The starting design is an antibody Fv modelled with both chains against the loops and strands of its target, a plasmid stabilization system protein from unclassified Candidatus Peregrinibacteria.

Target sequence: MDKIQKFLLKLNTANRITLLEALNDVKALNLEKYDIKQLQGFRSIFRLRKGKIRIIFRKDGDIGTLLDISYRKDAYRK

Starting design: VH: EVQLQQSGPELVKPGASVKISCKASGYSITKNDLNWMKQSPEKSLEWIGEIIARFNSITDNQKFKAKATLTVDKSSSTAYMQLKSLTSEDSAVYYCARWRSDYWGQGTSVTVSS VL: DIVLTQSPASLAVSLGQRATISCRASESLLFVGKNYLQWYQQKPGQPPKVLIYAASNLASGVPARFSGSGSGTDFSLNIHPVEEDDIAMYFCQQSKKDPVTFGGGTKLEIK

Predicted structure:
Amino acid sequence: MDKIQKFLLKLNTANRITLLEALNDVKALNLEKYDIKQLQGFRSIFRLRKGKIRIIFRKDGDIGTLLDISYRKDAYRK
Amino acid sequence: EVQLQQSGPELVKPGASVKISCKASGYSITKNDLNWMKQSPEKSLEWIGEIIARFNSITDNQKFKAKATLTVDKSSSTAYMQLKSLTSEDSAVYYCARWRSDYWGQGTSVTVSS
Amino acid sequence: DIVLTQSPASLAVSLGQRATISCRASESLLFVGKNYLQWYQQKPGQPPKVLIYAASNLASGVPARFSGSGSGTDFSLNIHPVEEDDIAMYFCQQSKKDPVTFGGGTKLEIK
Repeated sequence: MDKIQKFLLKLNTANRITLLEALNDVKALNLEKYDIKQLQGFRSIFRLRKGKIRIIFRKDGDIGTLLDISYRKDAYRK
Repeated sequence: EVQLQQSGPELVKPGASVKISCKASGYSITKNDLNWMKQSPEKSLEWIGEIIARFNSITDNQKFKAKATLTVDKSSSTAYMQLKSLTSEDSAVYYCARWRSDYWGQGTSVTVSS
Repeated sequence: DIVLTQSPASLAVSLGQRATISCRASESLLFVGKNYLQWYQQKPGQPPKVLIYAASNLASGVPARFSGSGSGTDFSLNIHPVEEDDIAMYFCQQSKKDPVTFGGGTKLEIK
């Protein structure tokens, strides 16, 4: 949460609104409109991508739990 | 070369506690998830919980929440499961596993004598 | 919890014939275009070994005579041709929803 709050403060208003919508959609696992991939090596961890924004979350049954946010190019997959 | 090495068999009395270790060698335990399973002779495999050390995440099966406590020591690349208040129903083989690459520990037999 | 029902509980098959093991889930295992269903083989005194992940993908090093099919709630593991090395217990497992759950198992024997 503290890391998320710091990240939100860096964004302009339009990007903040976009991120907040995505966070709510992650919590509800309402994910059809997003680019979603499972992180290699982790059973329940996914990456959501929307424009410049990347969200790492864990699927906990019917809810999503936020783990991390970034908005630079993801160098994760090889 | 990648291995999950579990502690040896335990023979204990009812009411005791045991702590099972699972040491990752050939890789760091912080790179992958680690899951714990119970297998008794009369039941299928049961999932106890998952540790993802990188994200400080522990997820427990509610059925085992009062029975099992999962911890990890990142510096020694070792995960632990403590089982408390043991009864004969806890007699089983317990496995740790890294599921993505199908690495399983050899299993730890726990026998609770009546 | 998602209940996985396997059938049959025990199966005897002649060498070279086909073995089919069924797994039915109490709710759909489909999530974002992927079925979260695995098949495991377990021989006596050994830990389980994954055969199939995501319903139909053959795991590395597993012979092509193993195959998985199905989607949603109904899944099958096929072994053809059956060999003596296939004598084992077989389990399905779902990883869509916590708690992770397993089927009750199917014992495969050669007759």

Numbering runs sequentially along each chain, and binder residues are marked heavy or light. Target Arg43 forms salt bridges with heavy Glu50 and light Asp98. Heavy Ile52 and Phe55 cover a hydrophobic patch around target Ile45, while light Phe31 rests on another around target Phe46. All structures and effects on binding are computed, not measured. Each mutant is compared with the template, the best design so far.

Problem: Heavy Glu50 pairs with target Arg43 and hydrogen-bonds to target Ser44, while heavy Arg100 has no consistent target partner. What does heavy Glu50→Gln/Arg100→Thr do?

Solution: The mutant is predicted to bind worse and cannot be placed reliably. Losing the salt bridge is a plausible cause, but the two swaps cannot be separated.

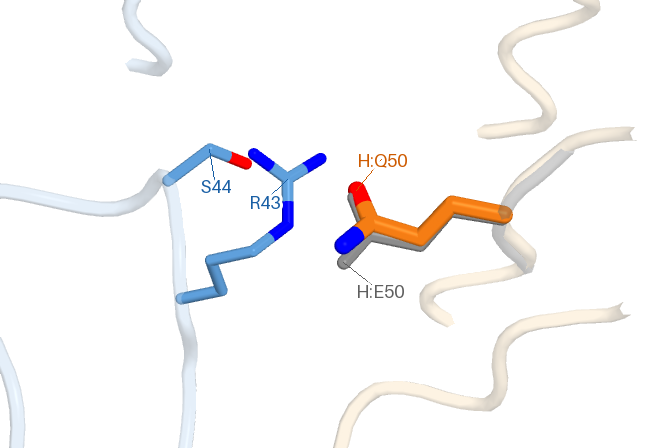
Heavy Glu50→Gln is overlaid on the template's pose by target Arg43 and Ser44, with the old side chain gray, the new orange and target residues blue. These views use one predicted model apiece and draw its polar contacts as dashes; the description keeps to bonds found in a majority of the models.

Problem: Heavy Asn32 hydrogen-bonds to the backbone of target Gly41, and light Phe31 touches target Leu31, Phe46 and Lys59. How does heavy Asn32→Asp/light Phe31→Tyr fare?

Solution: Together the swaps are predicted to be damaging. The binding geometry becomes uncertain, and either could be responsible.

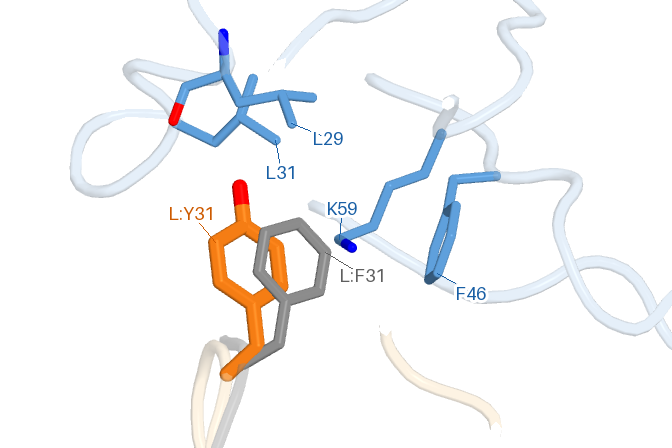
Light Phe31→Tyr is overlaid on the template's pose by target Leu29, Leu31, Phe46 and Lys59.

Problem: What about heavy Asn32→Asp alone, changing the amide that bonds to target Gly41?

Solution: This mutant is expected to be a weaker binder. Its contacts are unresolved, though a negative charge may sit poorly beside backbone oxygens.

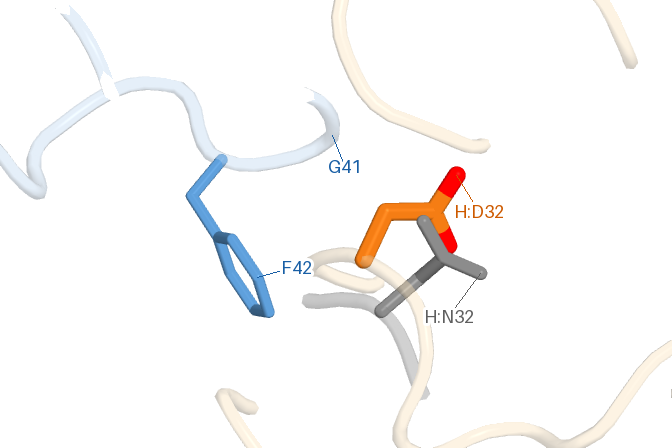
Heavy Asn32→Asp is shown with target Gly41 and Phe42.

Problem: And light Phe31→Tyr alone, on the ring that meets target Leu31, Phe46 and Lys59?

Solution: It too is predicted to be deleterious. No dependable arrangement emerges; perhaps the added hydroxyl is costly to bury in this largely nonpolar patch.

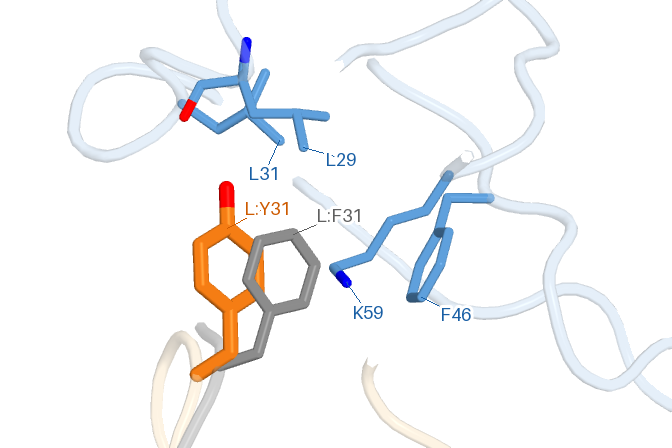
Light Phe31→Tyr is superimposed on the template's pose near target Leu29, Leu31, Phe46 and Lys59.

Problem: Heavy Arg54 lies against target Phe42. What follows from heavy Arg54→Tyr?

Solution: The mutant is predicted to bind worse. Its placement is unclear, but a rigid ring may fit less easily than arginine's flexible chain.

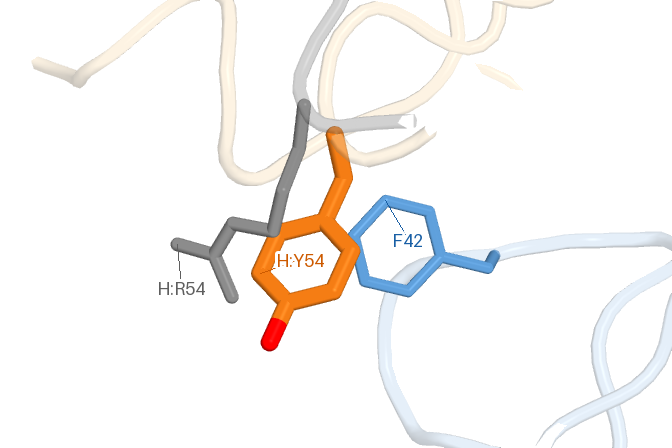
Heavy Arg54→Tyr is overlaid on the template's pose beside target Phe42.

Problem: Heavy Asp33 only grazes target Gly41, Phe42 and Arg43. How does heavy Asp33→Leu fare?

Solution: The swap is predicted to be damaging. The complex is too uncertain to read, although branched leucine could crowd the target loop.

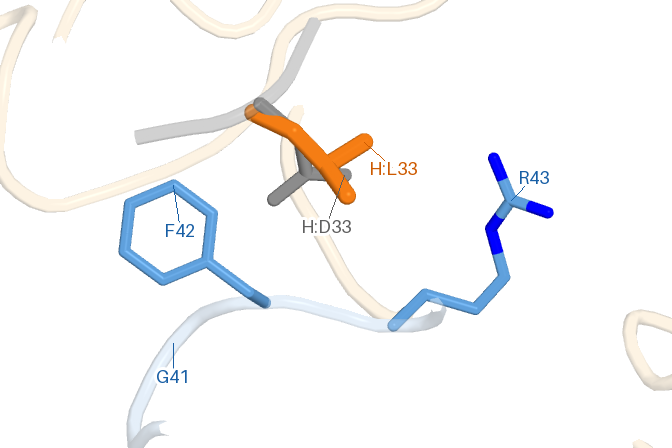
Heavy Asp33→Leu is shown with target Gly41, Phe42 and Arg43.

Problem: What does heavy Asp33→Ala do at that same glancing contact with target Gly41, Phe42 and Arg43?

Solution: Alanine is predicted to be advantageous, and this mutant becomes the template. Heavy Ala33 makes a backbone-to-backbone hydrogen bond with target Gly41 and nestles against target Phe42. Light Tyr36 gains contact with target Gln38, and light Asp98 is no longer close to the like-charged target Asp60, though heavy Asn32 loses its hydrogen bond. Given the leucine result, small size probably lets the backbones meet.

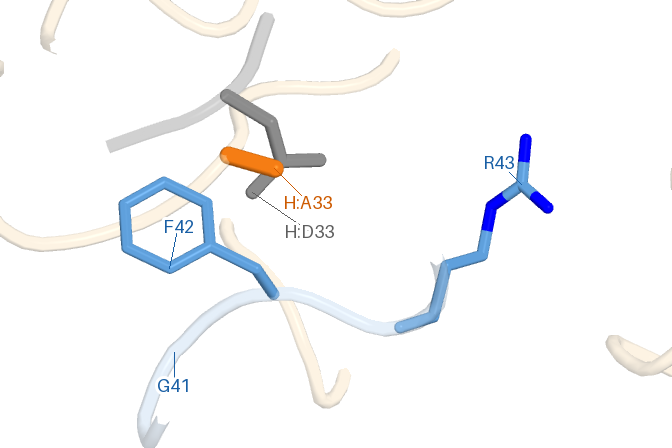
Heavy Asp33→Ala appears beside target Gly41, Phe42 and Arg43.

Problem: Heavy Trp99 now leans on target Gly41, Phe42 and Arg43. What happens with heavy Trp99→Asp?

Solution: The mutant is expected to be a stronger binder and is carried forward. Aspartate still touches those residues and adds a hydrogen bond to the backbone of target Arg43. That arginine also gains a backbone hydrogen bond with light Ser95 while losing contact with light Val100. A compact polar group seems to suit this loop better than a large ring.

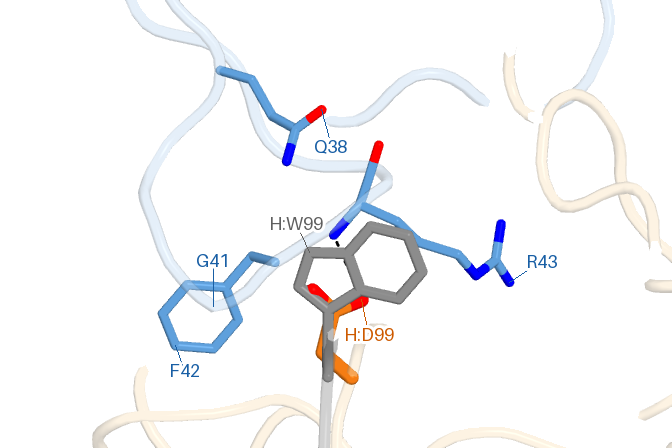
Heavy Trp99→Asp is shown with target Gln38, Gly41, Phe42 and Arg43.

Problem: Heavy Arg54 still rests on target Phe42. How does heavy Arg54→Trp compare?

Solution: It is predicted to bind far worse, with no trustworthy placement. Together with the tyrosine result, this suggests that bulky aromatics fit poorly here.

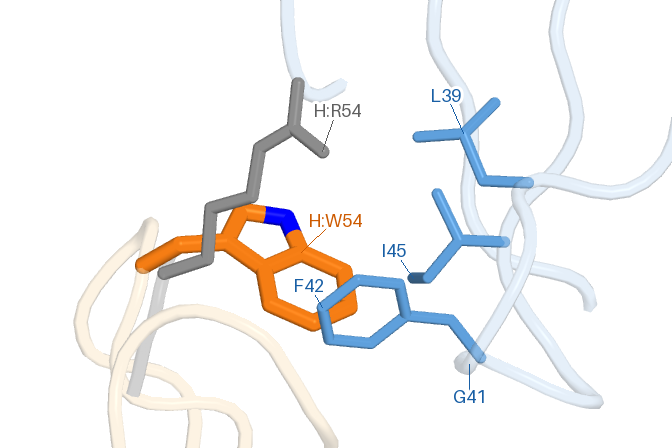
Heavy Arg54→Trp is overlaid on the template's pose by target Leu39, Gly41, Phe42 and Ile45.

Problem: Heavy Phe55 contacts target Leu39, Ile45, Ile56 and Leu67, and light Phe31 contacts target Leu31, Phe46 and Lys59. What does heavy Phe55→Leu/light Phe31→Leu do?

Solution: The pair is predicted to be highly deleterious, leaving the binding mode unsettled. Leucine may fill these patches less completely than a ring, though neither swap is tested alone.

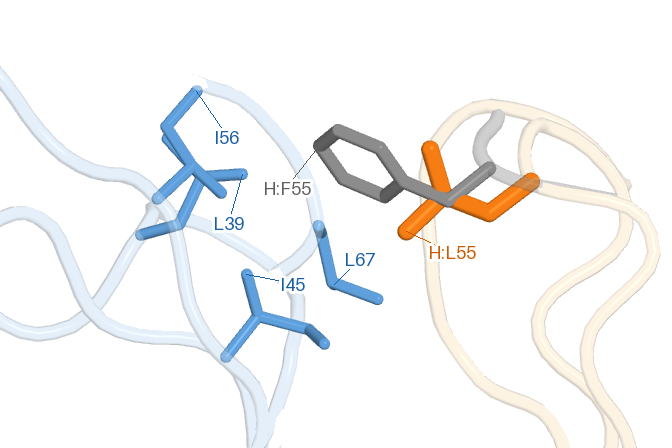
Heavy Phe55→Leu is shown with target Leu39, Ile45, Ile56 and Leu67.

Problem: Heavy Asn32 now just brushes target Gly41 and Phe42. What comes of heavy Asn32→Trp?

Solution: This mutant is expected to be a much weaker binder. Tryptophan settles against target Gly41, but heavy Phe55 loses contact with target Ile56. The bulk may shift the heavy chain, although these contacts hardly explain so large an effect.

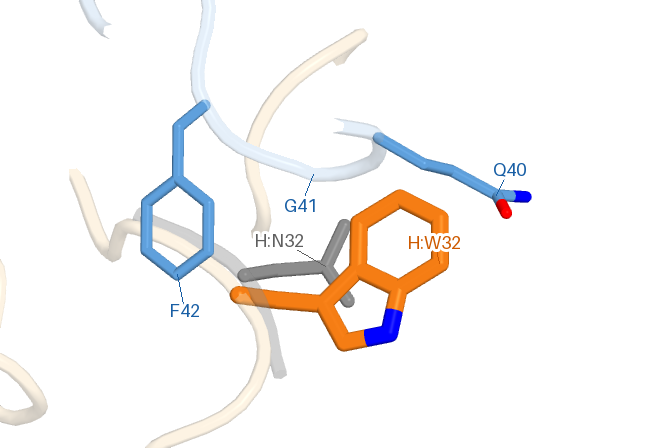
Heavy Asn32→Trp appears beside target Gln40, Gly41 and Phe42.

Problem: Heavy Ser57 hydrogen-bonds to target Arg58, and light Asp98 pairs with target Arg43. How does heavy Ser57→Ala/light Asp98→Tyr fare?

Solution: The combination is predicted to be severely damaging, and its contacts cannot be assigned. Tyrosine might crowd target Arg43, but each swap's share is unknown.

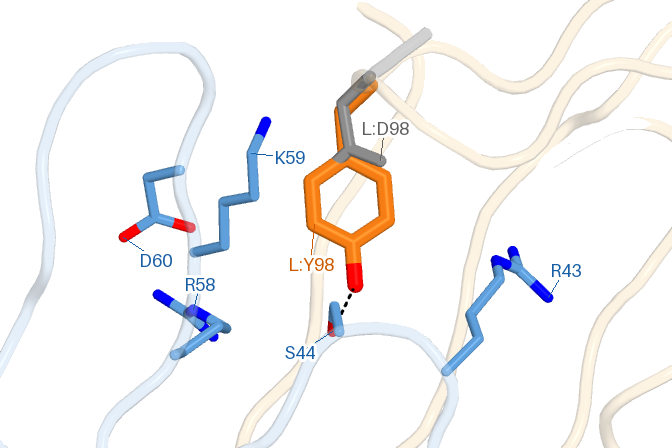
Light Asp98→Tyr is shown with target Arg43, Ser44, Arg58, Lys59 and Asp60.

Problem: Heavy Arg100 makes no lasting contact with the target. What does heavy Arg100→Glu do?

Solution: The charge reversal is predicted to be beneficial and joins the template. Glutamate only skims target Gln38 and Arg43, but heavy Asp99 gains a salt bridge to target Arg43, giving up contact with target Gly41 and Phe42. Heavy Ala33 regains its packing with target Phe42, and heavy Glu50 its bond to target Ser44. Replacing a positive charge near the target's arginine probably helps neighbouring residues engage.

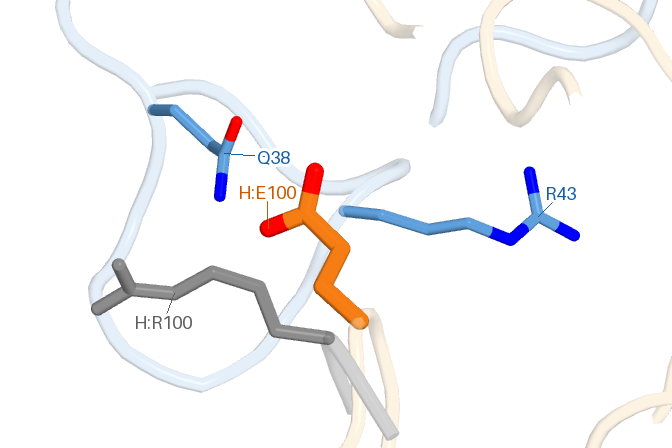
Heavy Arg100→Glu appears with target Gln38 and Arg43.

Problem: Light Asp98 bridges to target Arg43 and again sits near the like-charged target Asp60. What happens with light Asp98→Asn?

Solution: The swap is predicted to be neutral, so the template stays. A hydrogen bond replaces the salt bridge, and heavy Ala33 loses contact with target Phe42. Relief from repulsion may offset the lost attraction.

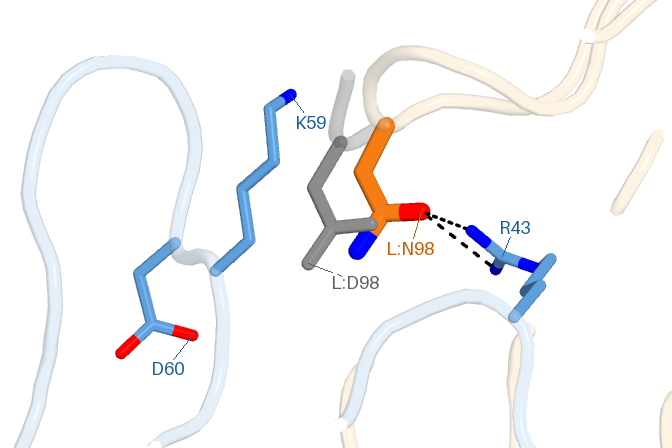
Light Asp98→Asn is shown with target Arg43, Lys59 and Asp60.

Problem: Heavy Ile52 sits on target Phe42 and Ile45, while heavy Ser57 now scarcely reaches target Arg58. How does heavy Ile52→Met/Ser57→Ile fare?

Solution: The mutant is predicted to bind better and becomes the template. Methionine keeps the same partners, and heavy Ile57 lies against target Arg58. Heavy Asn32 gains contact with target Gly41, heavy Phe55 trades target Ile56 for Phe42, and heavy Glu50 loses its bond to target Ser44. Closer nonpolar packing may explain the gain, but neither swap can be credited alone.

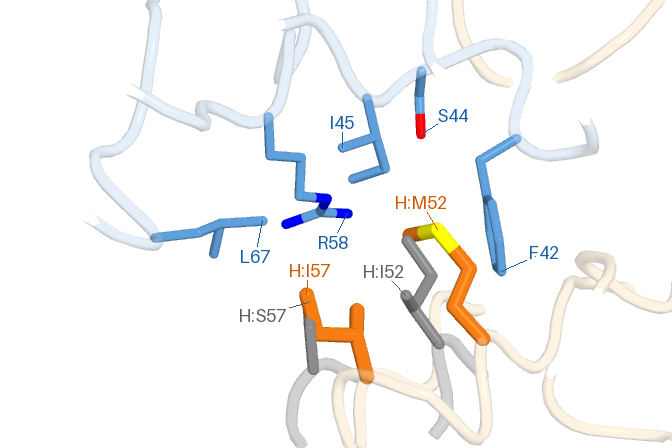
Heavy Ile52→Met/Ser57→Ile is shown with target Phe42, Ser44, Ile45, Arg58 and Leu67.

The best design overall carries heavy Asp33→Ala/Ile52→Met/Ser57→Ile/Trp99→Asp/Arg100→Glu, with the light chain unchanged. It is predicted to bind far better than the start, and its interface is modelled with confidence.

Final design: VH: EVQLQQSGPELVKPGASVKISCKASGYSITKNALNWMKQSPEKSLEWIGEIMARFNIITDNQKFKAKATLTVDKSSSTAYMQLKSLTSEDSAVYYCARDESDYWGQGTSVTVSS VL: DIVLTQSPASLAVSLGQRATISCRASESLLFVGKNYLQWYQQKPGQPPKVLIYAASNLASGVPARFSGSGSGTDFSLNIHPVEEDDIAMYFCQQSKKDPVTFGGGTKLEIK

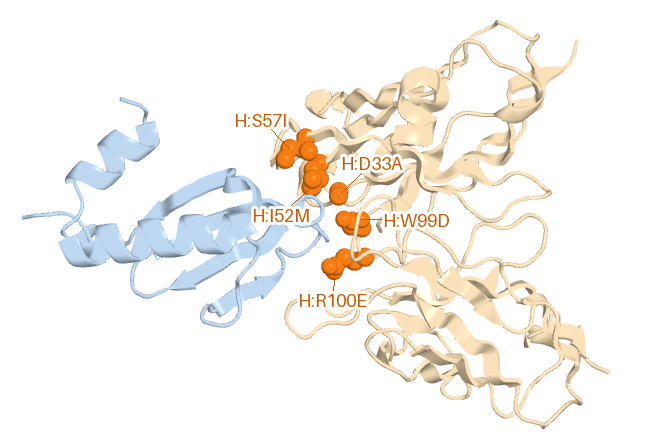
The final complex shows the target in pale blue, the binder in pale orange and side chains that differ from the start as orange spheres.

The predictions favor a binder that fits closely around the target loop from Gly41 to Arg43. That means a small side chain at heavy position 33 and acidic partners for target Arg43 at heavy 50, heavy 99 and light 98, where asparagine is also tolerated. At heavy 100 they favor glutamate over arginine; in the final model it joins light Lys34 and Tyr36 in hydrogen-bonding to target Gln38.

Around this polar centre, they favor nonpolar packing: heavy Met52 and Phe55 over target Phe42 and Ile45, heavy Ile57 along target Arg58, and light Phe31 on target Leu31 and Phe46. The evidence for heavy 50, 52, 55 and 57 comes only from paired swaps. The substitutions to avoid, on these predictions, are tyrosine or tryptophan at heavy 54, aspartate or tryptophan at heavy 32, leucine at heavy 33 and tyrosine at light 31.